User: Two chains to work through. The target is a globin domain-containing protein from Phenylobacterium: MADRGLVVWSLERVGELHGDPTPQVYARLFAASPELEGMFLLDRQGAARGAMLGHVIDTLIDLAGPKAYGANMIYAEMTNHQGLGVPPAQFVTFFDVVRSVFRELLGAEWTAEVDEAWDDTLRDVKSIVAKVEAAQAAA
The binder is a 71-residue minibinder, and this is the starting design: MKYRYNVSYVTNDDGVVGGKTYDFELDEEIPETVMDDFIKKDPKITFILVYIYYLDEKGDLQAKTYPRQLN

The predicted pose of the binder on its target:
């Protein structure tokens, strides 16, 4: 049984060790998907990128805990992204990028237990994305 | 000052879940009023997310977000 509290712990720990990880997250996203960089040309100071990462972090905290609004947040964000022409698979990829950056930043502190907690939480994200895709297709 | 709004929301109509998104500009930063107006017009909304984008006095893009879960 995974301890999802370790997702919250890892988010706090990265903040303690490295501060705001937004630059590292977007650097990795753009390395994997260079075509996305053009969407952020006016975001010179990273405020929009920071806001988008903040929603991913809030979603992870919710899904690791109370599960009060995370599914709805994913739905709303996917609806916004659909209007921008961003495919649903890219939404899932962003969560995977965040995980990979946090794993790198934590190094040895990314234990097997932390890894399992992120696997379990991201499994929920992928399940929710699949349900949103199905709902959008039936509409 | 011009504020660009994106309003994205989730509806539930007797178990049929849907989503809508709207983009517009206002001269005021009034996220609560904007949210209340959408909620009044569509009573099936279960979650609403407002993004507000604007250029500050230095010309840098700023973003604020306002999520609201409804019962």
């Amino acid at each position: 049984m995974a301890d999802r509290g370790l997702v919250v712990w890892s988010l706090e720990r990265v903040g303690e060790l490295h501060g705001d990880p937004t630059p590292q997250v977007y650097a990795r996203l753009f390395a994997a998907s260079p075509e996305l960089e053009g969407m952020f040309l006016l975001d010179r100071q990273g405020a929009a990128r920071g806001a988008m990462l903040g929603h991913v972090i809030d979603t992870l905290i919710d899904l690791a805990g109370p599960k009060a609004y995370g599914a709805n947040m994913i739905y709303a964000e996917m609806t916004n992204h659909q209007g921008l022409g961003v495919p649903p698979a890219q939404f899932v990829t962003f969560f995977d990028v965040v995980r990979s950056v946090f794993r790198e930043l934590l190094g040895a502190e990314w234990t097997a237990e932390v890894d399992e907690a992120w696997d379990d939480t991201l499994r929920d994200v992928k399940s929710i994305v699949a349900k949103v895709e199905a709902a959008q297709a039936a509409a | 000052m011009k504020y660009r709004y994106n309003v994205s929301y989730v509806t539930n109509d007797d178990g049929v879940v849907g989503g809508k998104t709207y983009d517009f500009e206002l001269d005021e930063e009034i996220p609560e009023t904007v949210m209340d107006d959408f909620i009044k017009k569509d009573p099936k909304i279960t979650f609403i997310l407002v993004y507000i984008y604007y250029l500050d006095e230095k010309g840098d893009l700023q973003a604020k977000t306002y999520p609201r879960q409804l019962n």
Where do they meet?

Reply: The target offers a patch built mostly from helices, with greasy residues (Ala47, Ala48, Ala51, Met73, Ala76) beside polar or charged ones (His55, Asp58, Asn72, Glu77, Asn80). Loops add Leu42, Asp43, Arg44, Gln45, Ala68 and Tyr69. The binder lays strands across it. In its third strand, Phe47 and Leu49 cover Met73 and Ala76, while Tyr51 hydrogen-bonds to the target's His55 and Glu77. In its fourth, Asp60 forms a salt bridge with Arg44, Thr65 hydrogen-bonds to His55, and Gln69 hydrogen-bonds to Asn72. These structures, and every effect discussed below, come from computed interface scores; none was measured in an experiment.

User: Start with A63V, in the binder's fourth strand. What does the extra bulk do?

Reply: The mutation is predicted to boost binding, so this variant becomes the current lead. Ala63 touches only the target's Ala48; Val63 reaches Ala47, Ala48 and Ala51. A somewhat larger nonpolar side chain probably suits this alanine-lined surface because it covers more of it.

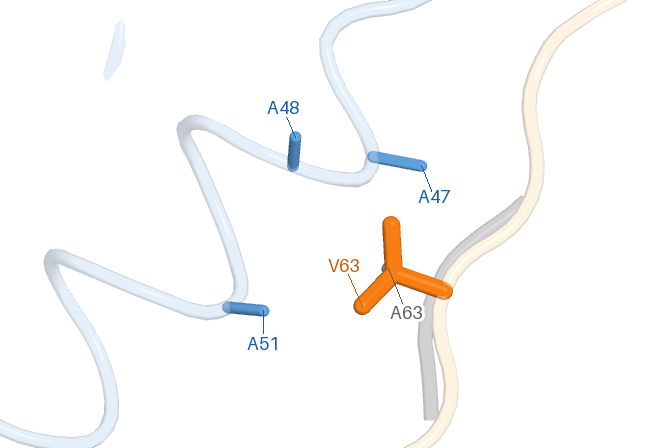
Close-up of A63V, with the old side chain in gray, the new one in orange and the target's Ala47, Ala48 and Ala51 in blue. Each close-up shows one of several predicted models, with close polar atoms joined by dashes; the text counts only contacts that most of the models share.

User: Next is K20L on the second strand, trading a charge for a greasy side chain.

Reply: Computed binding stays about level, and the current lead is kept. Lys20 only grazes the target's Thr79, and Leu20 does no more. With so little contact either way, the change in chemistry probably has little to act on.

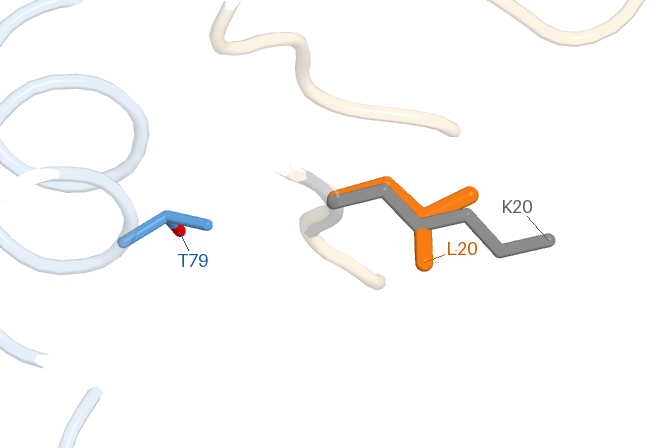
Close-up of K20L beside the target's Thr79.

User: What about L49H, in the middle of the third strand?

Reply: Here there is a large predicted loss, and the mutation is dropped. In the current lead, Leu49 lies against the target's His55, Ala76 and Glu77. With His49, the model no longer places the binder reliably, so there are no new contacts to interpret. A likely reason is that histidine is more polar than leucine and a poorer match for the nonpolar part of this surface.

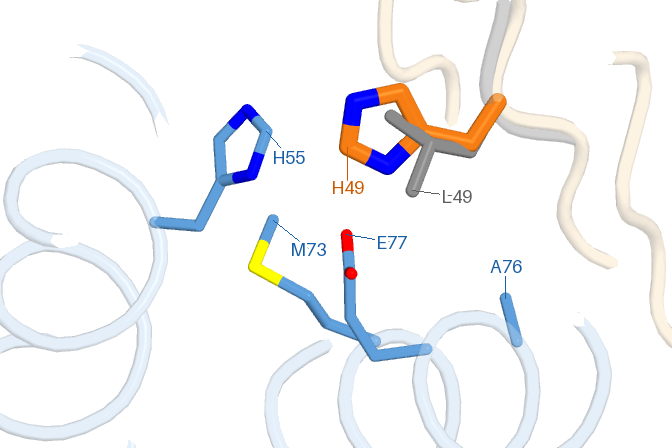
Close-up of L49H with the target's His55, Met73, Ala76 and Glu77.

User: And S8E, on the first strand? Ser8 sits at the edge of the target's Ala76 and Asn80.

Reply: Computed binding goes down sharply, so the current lead stands. Ser8 makes only light contact, yet putting Glu8 there leaves the predicted complex without a dependable arrangement. The target's Glu77 is close by, so repulsion between two negative charges is a plausible cause, though no contacts are available to confirm it.

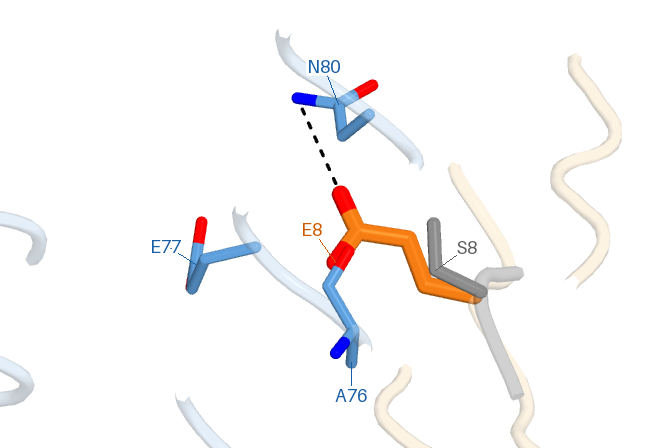
Close-up of S8E with the target's Ala76, Glu77 and Asn80.

User: G59F puts a large aromatic ring at the start of the fourth strand. Does the target notice?

Reply: Hardly: predicted binding is essentially unchanged, and the mutation is not carried forward. Gly59 has no lasting contact with the target. Phe59 gains a hydrogen bond to the target's Arg44, but through its backbone, not its ring. The new side chain therefore seems to add little of its own.

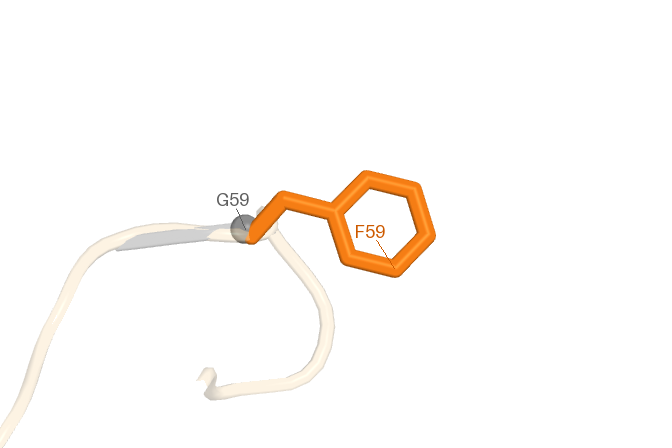
Close-up of G59F, with no target residue near enough to be drawn.

User: Now a pair near the end of the fourth strand, P67Y with Q69K. Pro67 touches the target's Met73, while Gln69 touches Tyr69 and hydrogen-bonds to Asn72.

Reply: Together they leave computed binding about where it was, so neither is adopted. Tyr67 gains a good deal: it covers the target's His55, Tyr69 and Met73 and hydrogen-bonds to Asp58. Lys69 still lies against Tyr69 but loses the hydrogen bond to Asn72, and the binder's Leu49 moves off His55. Gains and losses may cancel, but this variant alone cannot divide the effect between the two mutations.

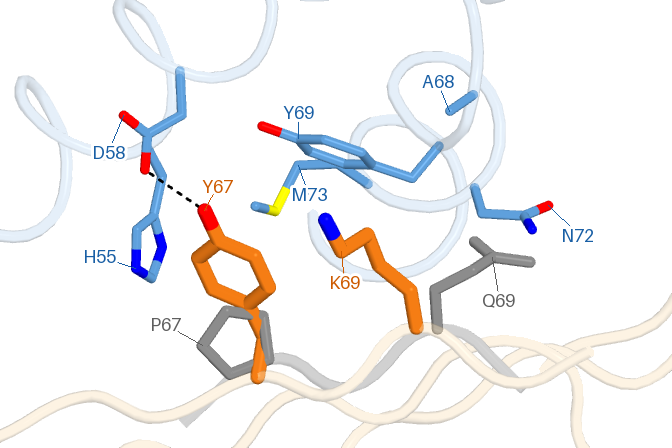
Close-up of P67Y and Q69K with the target's His55, Asp58, Ala68, Tyr69, Asn72 and Met73.

User: Y51H replaces the third-strand tyrosine that hydrogen-bonds to both His55 and Glu77 of the target. Can histidine stand in?

Reply: Not fully; the mutation is predicted to diminish binding, and the current lead keeps Tyr51. His51 retains the contact and hydrogen bond with Glu77 but loses both with His55. Some neighboring contacts shift too, with a few gained and a few lost. The smaller ring probably cannot serve both target residues at once.

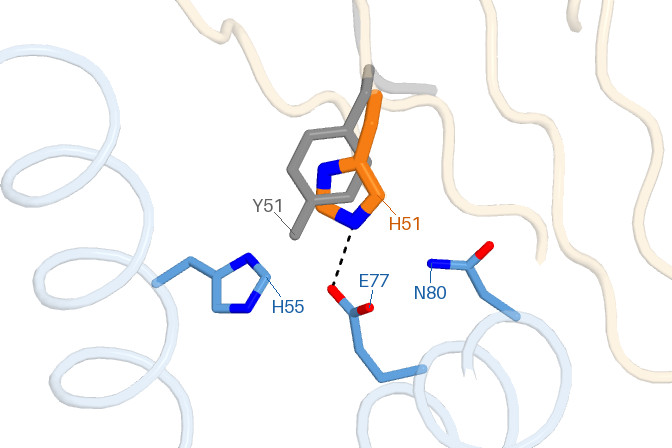
Close-up of Y51H with the target's His55, Glu77 and Asn80.

User: Another third-strand pair: F47L and L49I. Both positions stay greasy. Phe47 covers the target's Tyr69, Asn72, Met73 and Ala76, with Leu49 next to it.

Reply: Even so, the predicted loss is large, and the pair is rejected. The modelled complex loses any trustworthy arrangement. Being nonpolar is evidently not enough here; losing the aromatic ring at 47, changing the shape at 49, or both could be responsible. The pair does not say which.

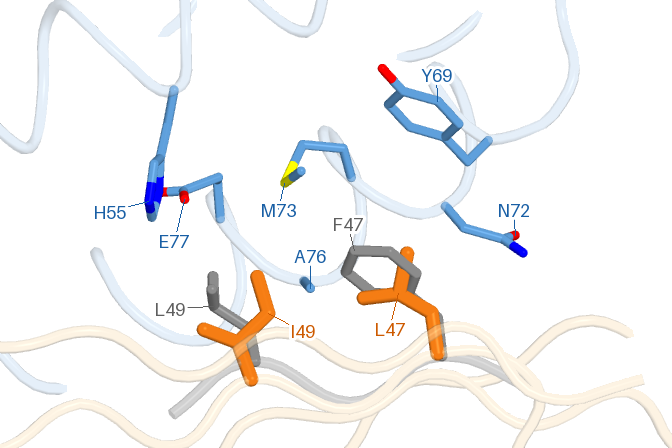
Close-up of F47L and L49I with the target's His55, Tyr69, Asn72, Met73, Ala76 and Glu77.

User: Then Y51F with P67G. The first removes only a hydroxyl; the second removes a whole side chain from the spot against Met73.

Reply: Computed binding falls steeply, and the current lead is unchanged. Again the model gives no reliable placement. Phe51 cannot make the side-chain hydrogen bonds that Tyr51 makes to the target's His55 and Glu77, and Gly67 has no side chain to cover Met73. Either change could hurt, and their shares remain unknown.

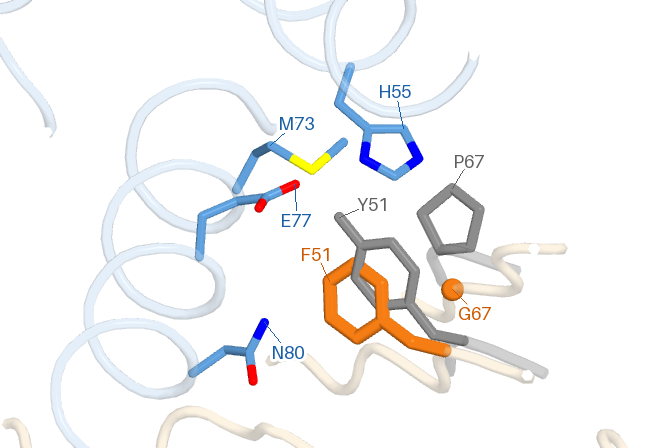
Close-up of Y51F and P67G with the target's His55, Met73, Glu77 and Asn80.

User: Back to position 20, this time with K20R, which keeps the positive charge.

Reply: There is no real change in predicted binding, and Lys20 stays. Arg20 skims the target's Thr79 just as lysine does. Since leucine also made no difference, this position appears to matter little to the interface.

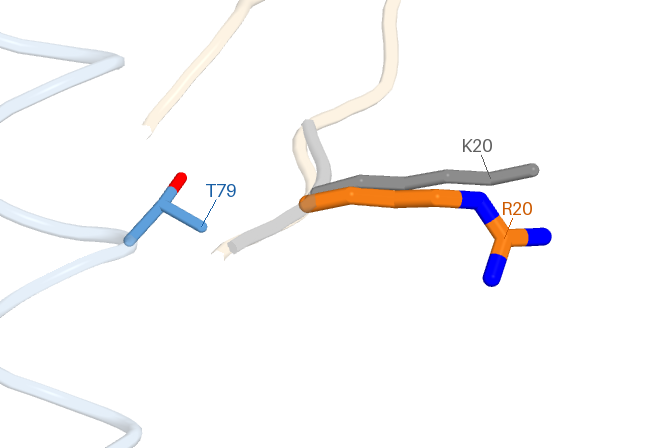
Close-up of K20R beside the target's Thr79.

User: What does P67Y do alone, with Gln69 left in place?

Reply: It brings a large predicted gain and becomes the current lead. Tyr67 covers the target's His55, Tyr69 and Met73 and hydrogen-bonds to Asp58, where Pro67 touched only Met73. Leu49 trades its contact with His55 for one with Met73. A polar-tipped aromatic side chain plausibly suits this mix of greasy and charged neighbors. Tyr67 made the same contacts in the earlier pair, so Q69K probably cost that variant its advantage, perhaps through the lost hydrogen bond to Asn72.

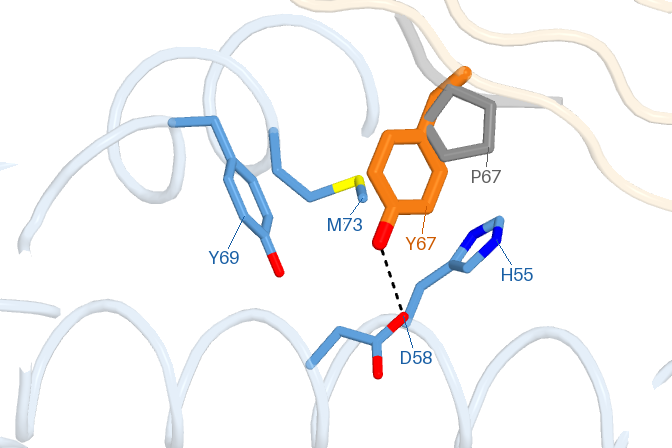
Close-up of P67Y with the target's His55, Asp58, Tyr69 and Met73.

User: Position 49 again: L49G. Leu49 now covers the target's Met73, Ala76 and Glu77.

Reply: That mutation carries a large predicted loss, so Leu49 remains. Gly49 keeps no lasting contact with the target, and the binder's Thr21 also loses its contact with Thr79. The simplest reading is that removing the side chain leaves a nonpolar patch uncovered.

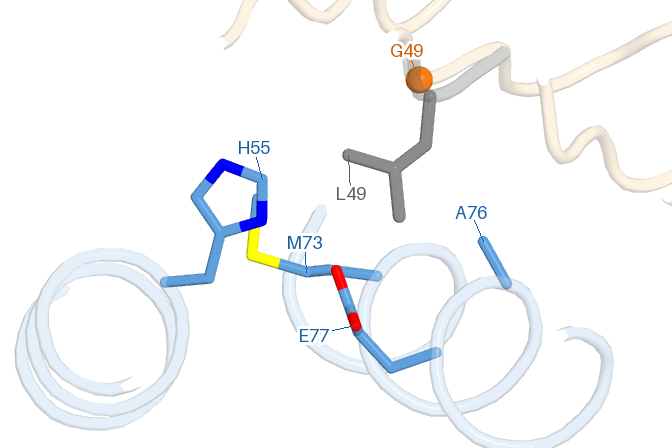
Close-up of L49G with the target's His55, Met73, Ala76 and Glu77.

User: T33K is on the binder's helix, adding a positive charge. Any effect?

Reply: Computed binding holds steady, and the mutation is not taken up. Neither Thr33 nor Lys33 has a lasting contact with the target, which fits the flat result. The model does show Tyr67 gaining a hydrogen bond to the target's Tyr69, but with no clear benefit.

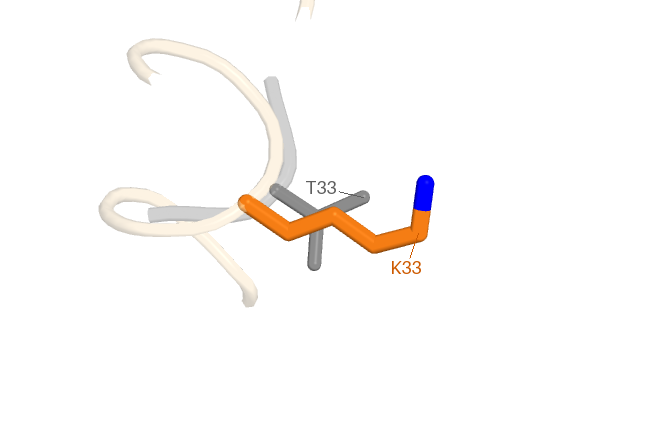
Close-up of T33K, with no target residue near enough to be drawn.

User: Next, D60A together with Y67M, both in the fourth strand. Asp60 currently rests against the target's Gln45.

Reply: The pair is predicted to diminish binding, and the current lead survives. Ala60 only brushes Gln45. Met67 still covers the target's Tyr69 and Met73 but loses His55 and the hydrogen bond to Asp58. Methionine is greasy enough for part of this spot but cannot replace tyrosine's hydroxyl. That may explain some of the loss, though D60A could contribute as well.

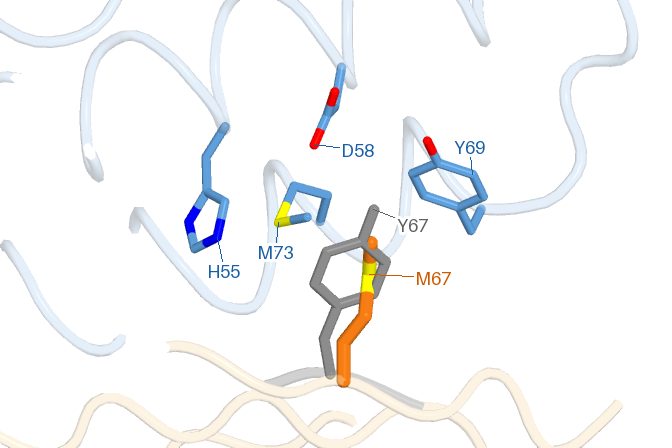
Close-up of Y67M with the target's His55, Asp58, Tyr69 and Met73.

User: Two threonines become greasier in T21L plus T46I. Thr21 lies against the target's Thr79, and Thr46 lightly touches Asn72.

Reply: This variant is predicted to boost binding and becomes the current lead. The contacts do not really explain why. Leu21 touches Thr79, Asn80 and Gly83, but only lightly, and Ile46 meets Asn72 no more firmly than threonine did. The gain belongs to the pair, since neither mutation was tried separately.

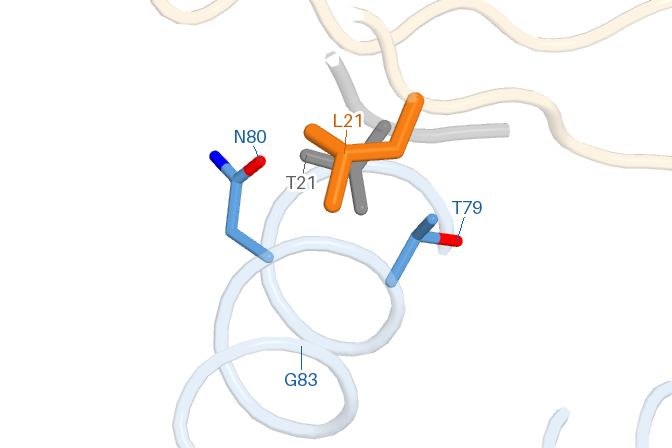
Close-up of T21L with the target's Thr79, Asn80 and Gly83.

User: And F47W, a bigger aromatic ring at position 47?

Reply: Computed binding goes down, so Phe47 stays. Trp47 still covers the target's Tyr69, Asn72 and Met73 but loses Ala76. The larger ring system probably fits this spot less well, even though it remains aromatic.

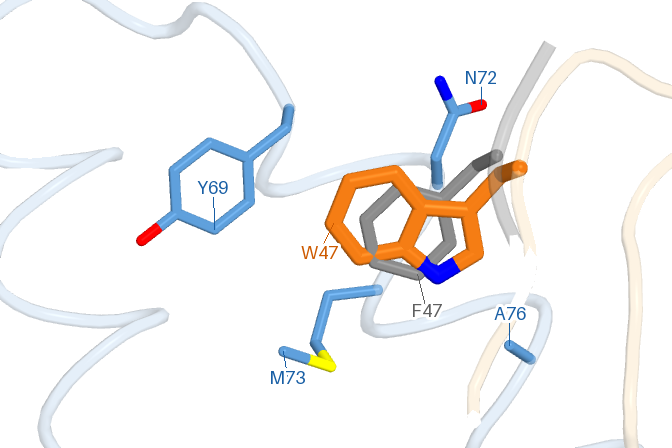
Close-up of F47W with the target's Tyr69, Asn72, Met73 and Ala76.

User: Which design does that leave?

Reply: The best is the current lead, carrying A63V, P67Y, T21L and T46I, with a large predicted gain over the start. Its sequence is: MKYRYNVSYVTNDDGVVGGKLYDFELDEEIPETVMDDFIKKDPKIIFILVYIYYLDEKGDLQVKTYYRQLN

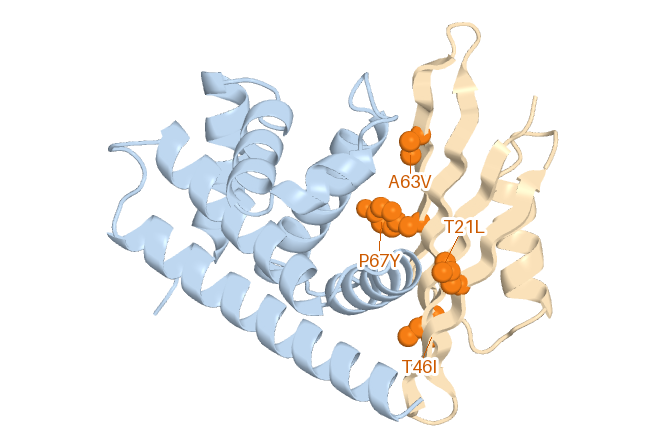
The whole final complex, with the target in pale blue, the binder in pale orange and the side chains that differ from the start as orange spheres.

User: So what does this target want from a binder?

Reply: The predictions favor a greasy center with well-placed polar groups around it. At 49, leucine is the choice over the target's Met73 and Ala76: histidine and glycine both fail badly, and isoleucine fails in a pair. Position 47 favors phenylalanine; tryptophan is worse, and leucine appears only in that same failed pair. At 63, valine covers the alanines better than alanine does.

Around that center, Tyr51 serves His55 and Glu77. Histidine there is weaker, and phenylalanine is in doubt because it was tried only alongside P67G. Tyrosine is also the clear preference at 67, where it reaches His55, Tyr69, Met73 and Asp58. Gln69 looks worth keeping for its hydrogen bond to Asn72.

Avoid a negative charge at 8, near the target's Glu77. Positions 20, 33 and 59 tolerate the changes tried and offer little to gain. Greasier residues at 21 and 46 help as a pair, for reasons the contacts leave open.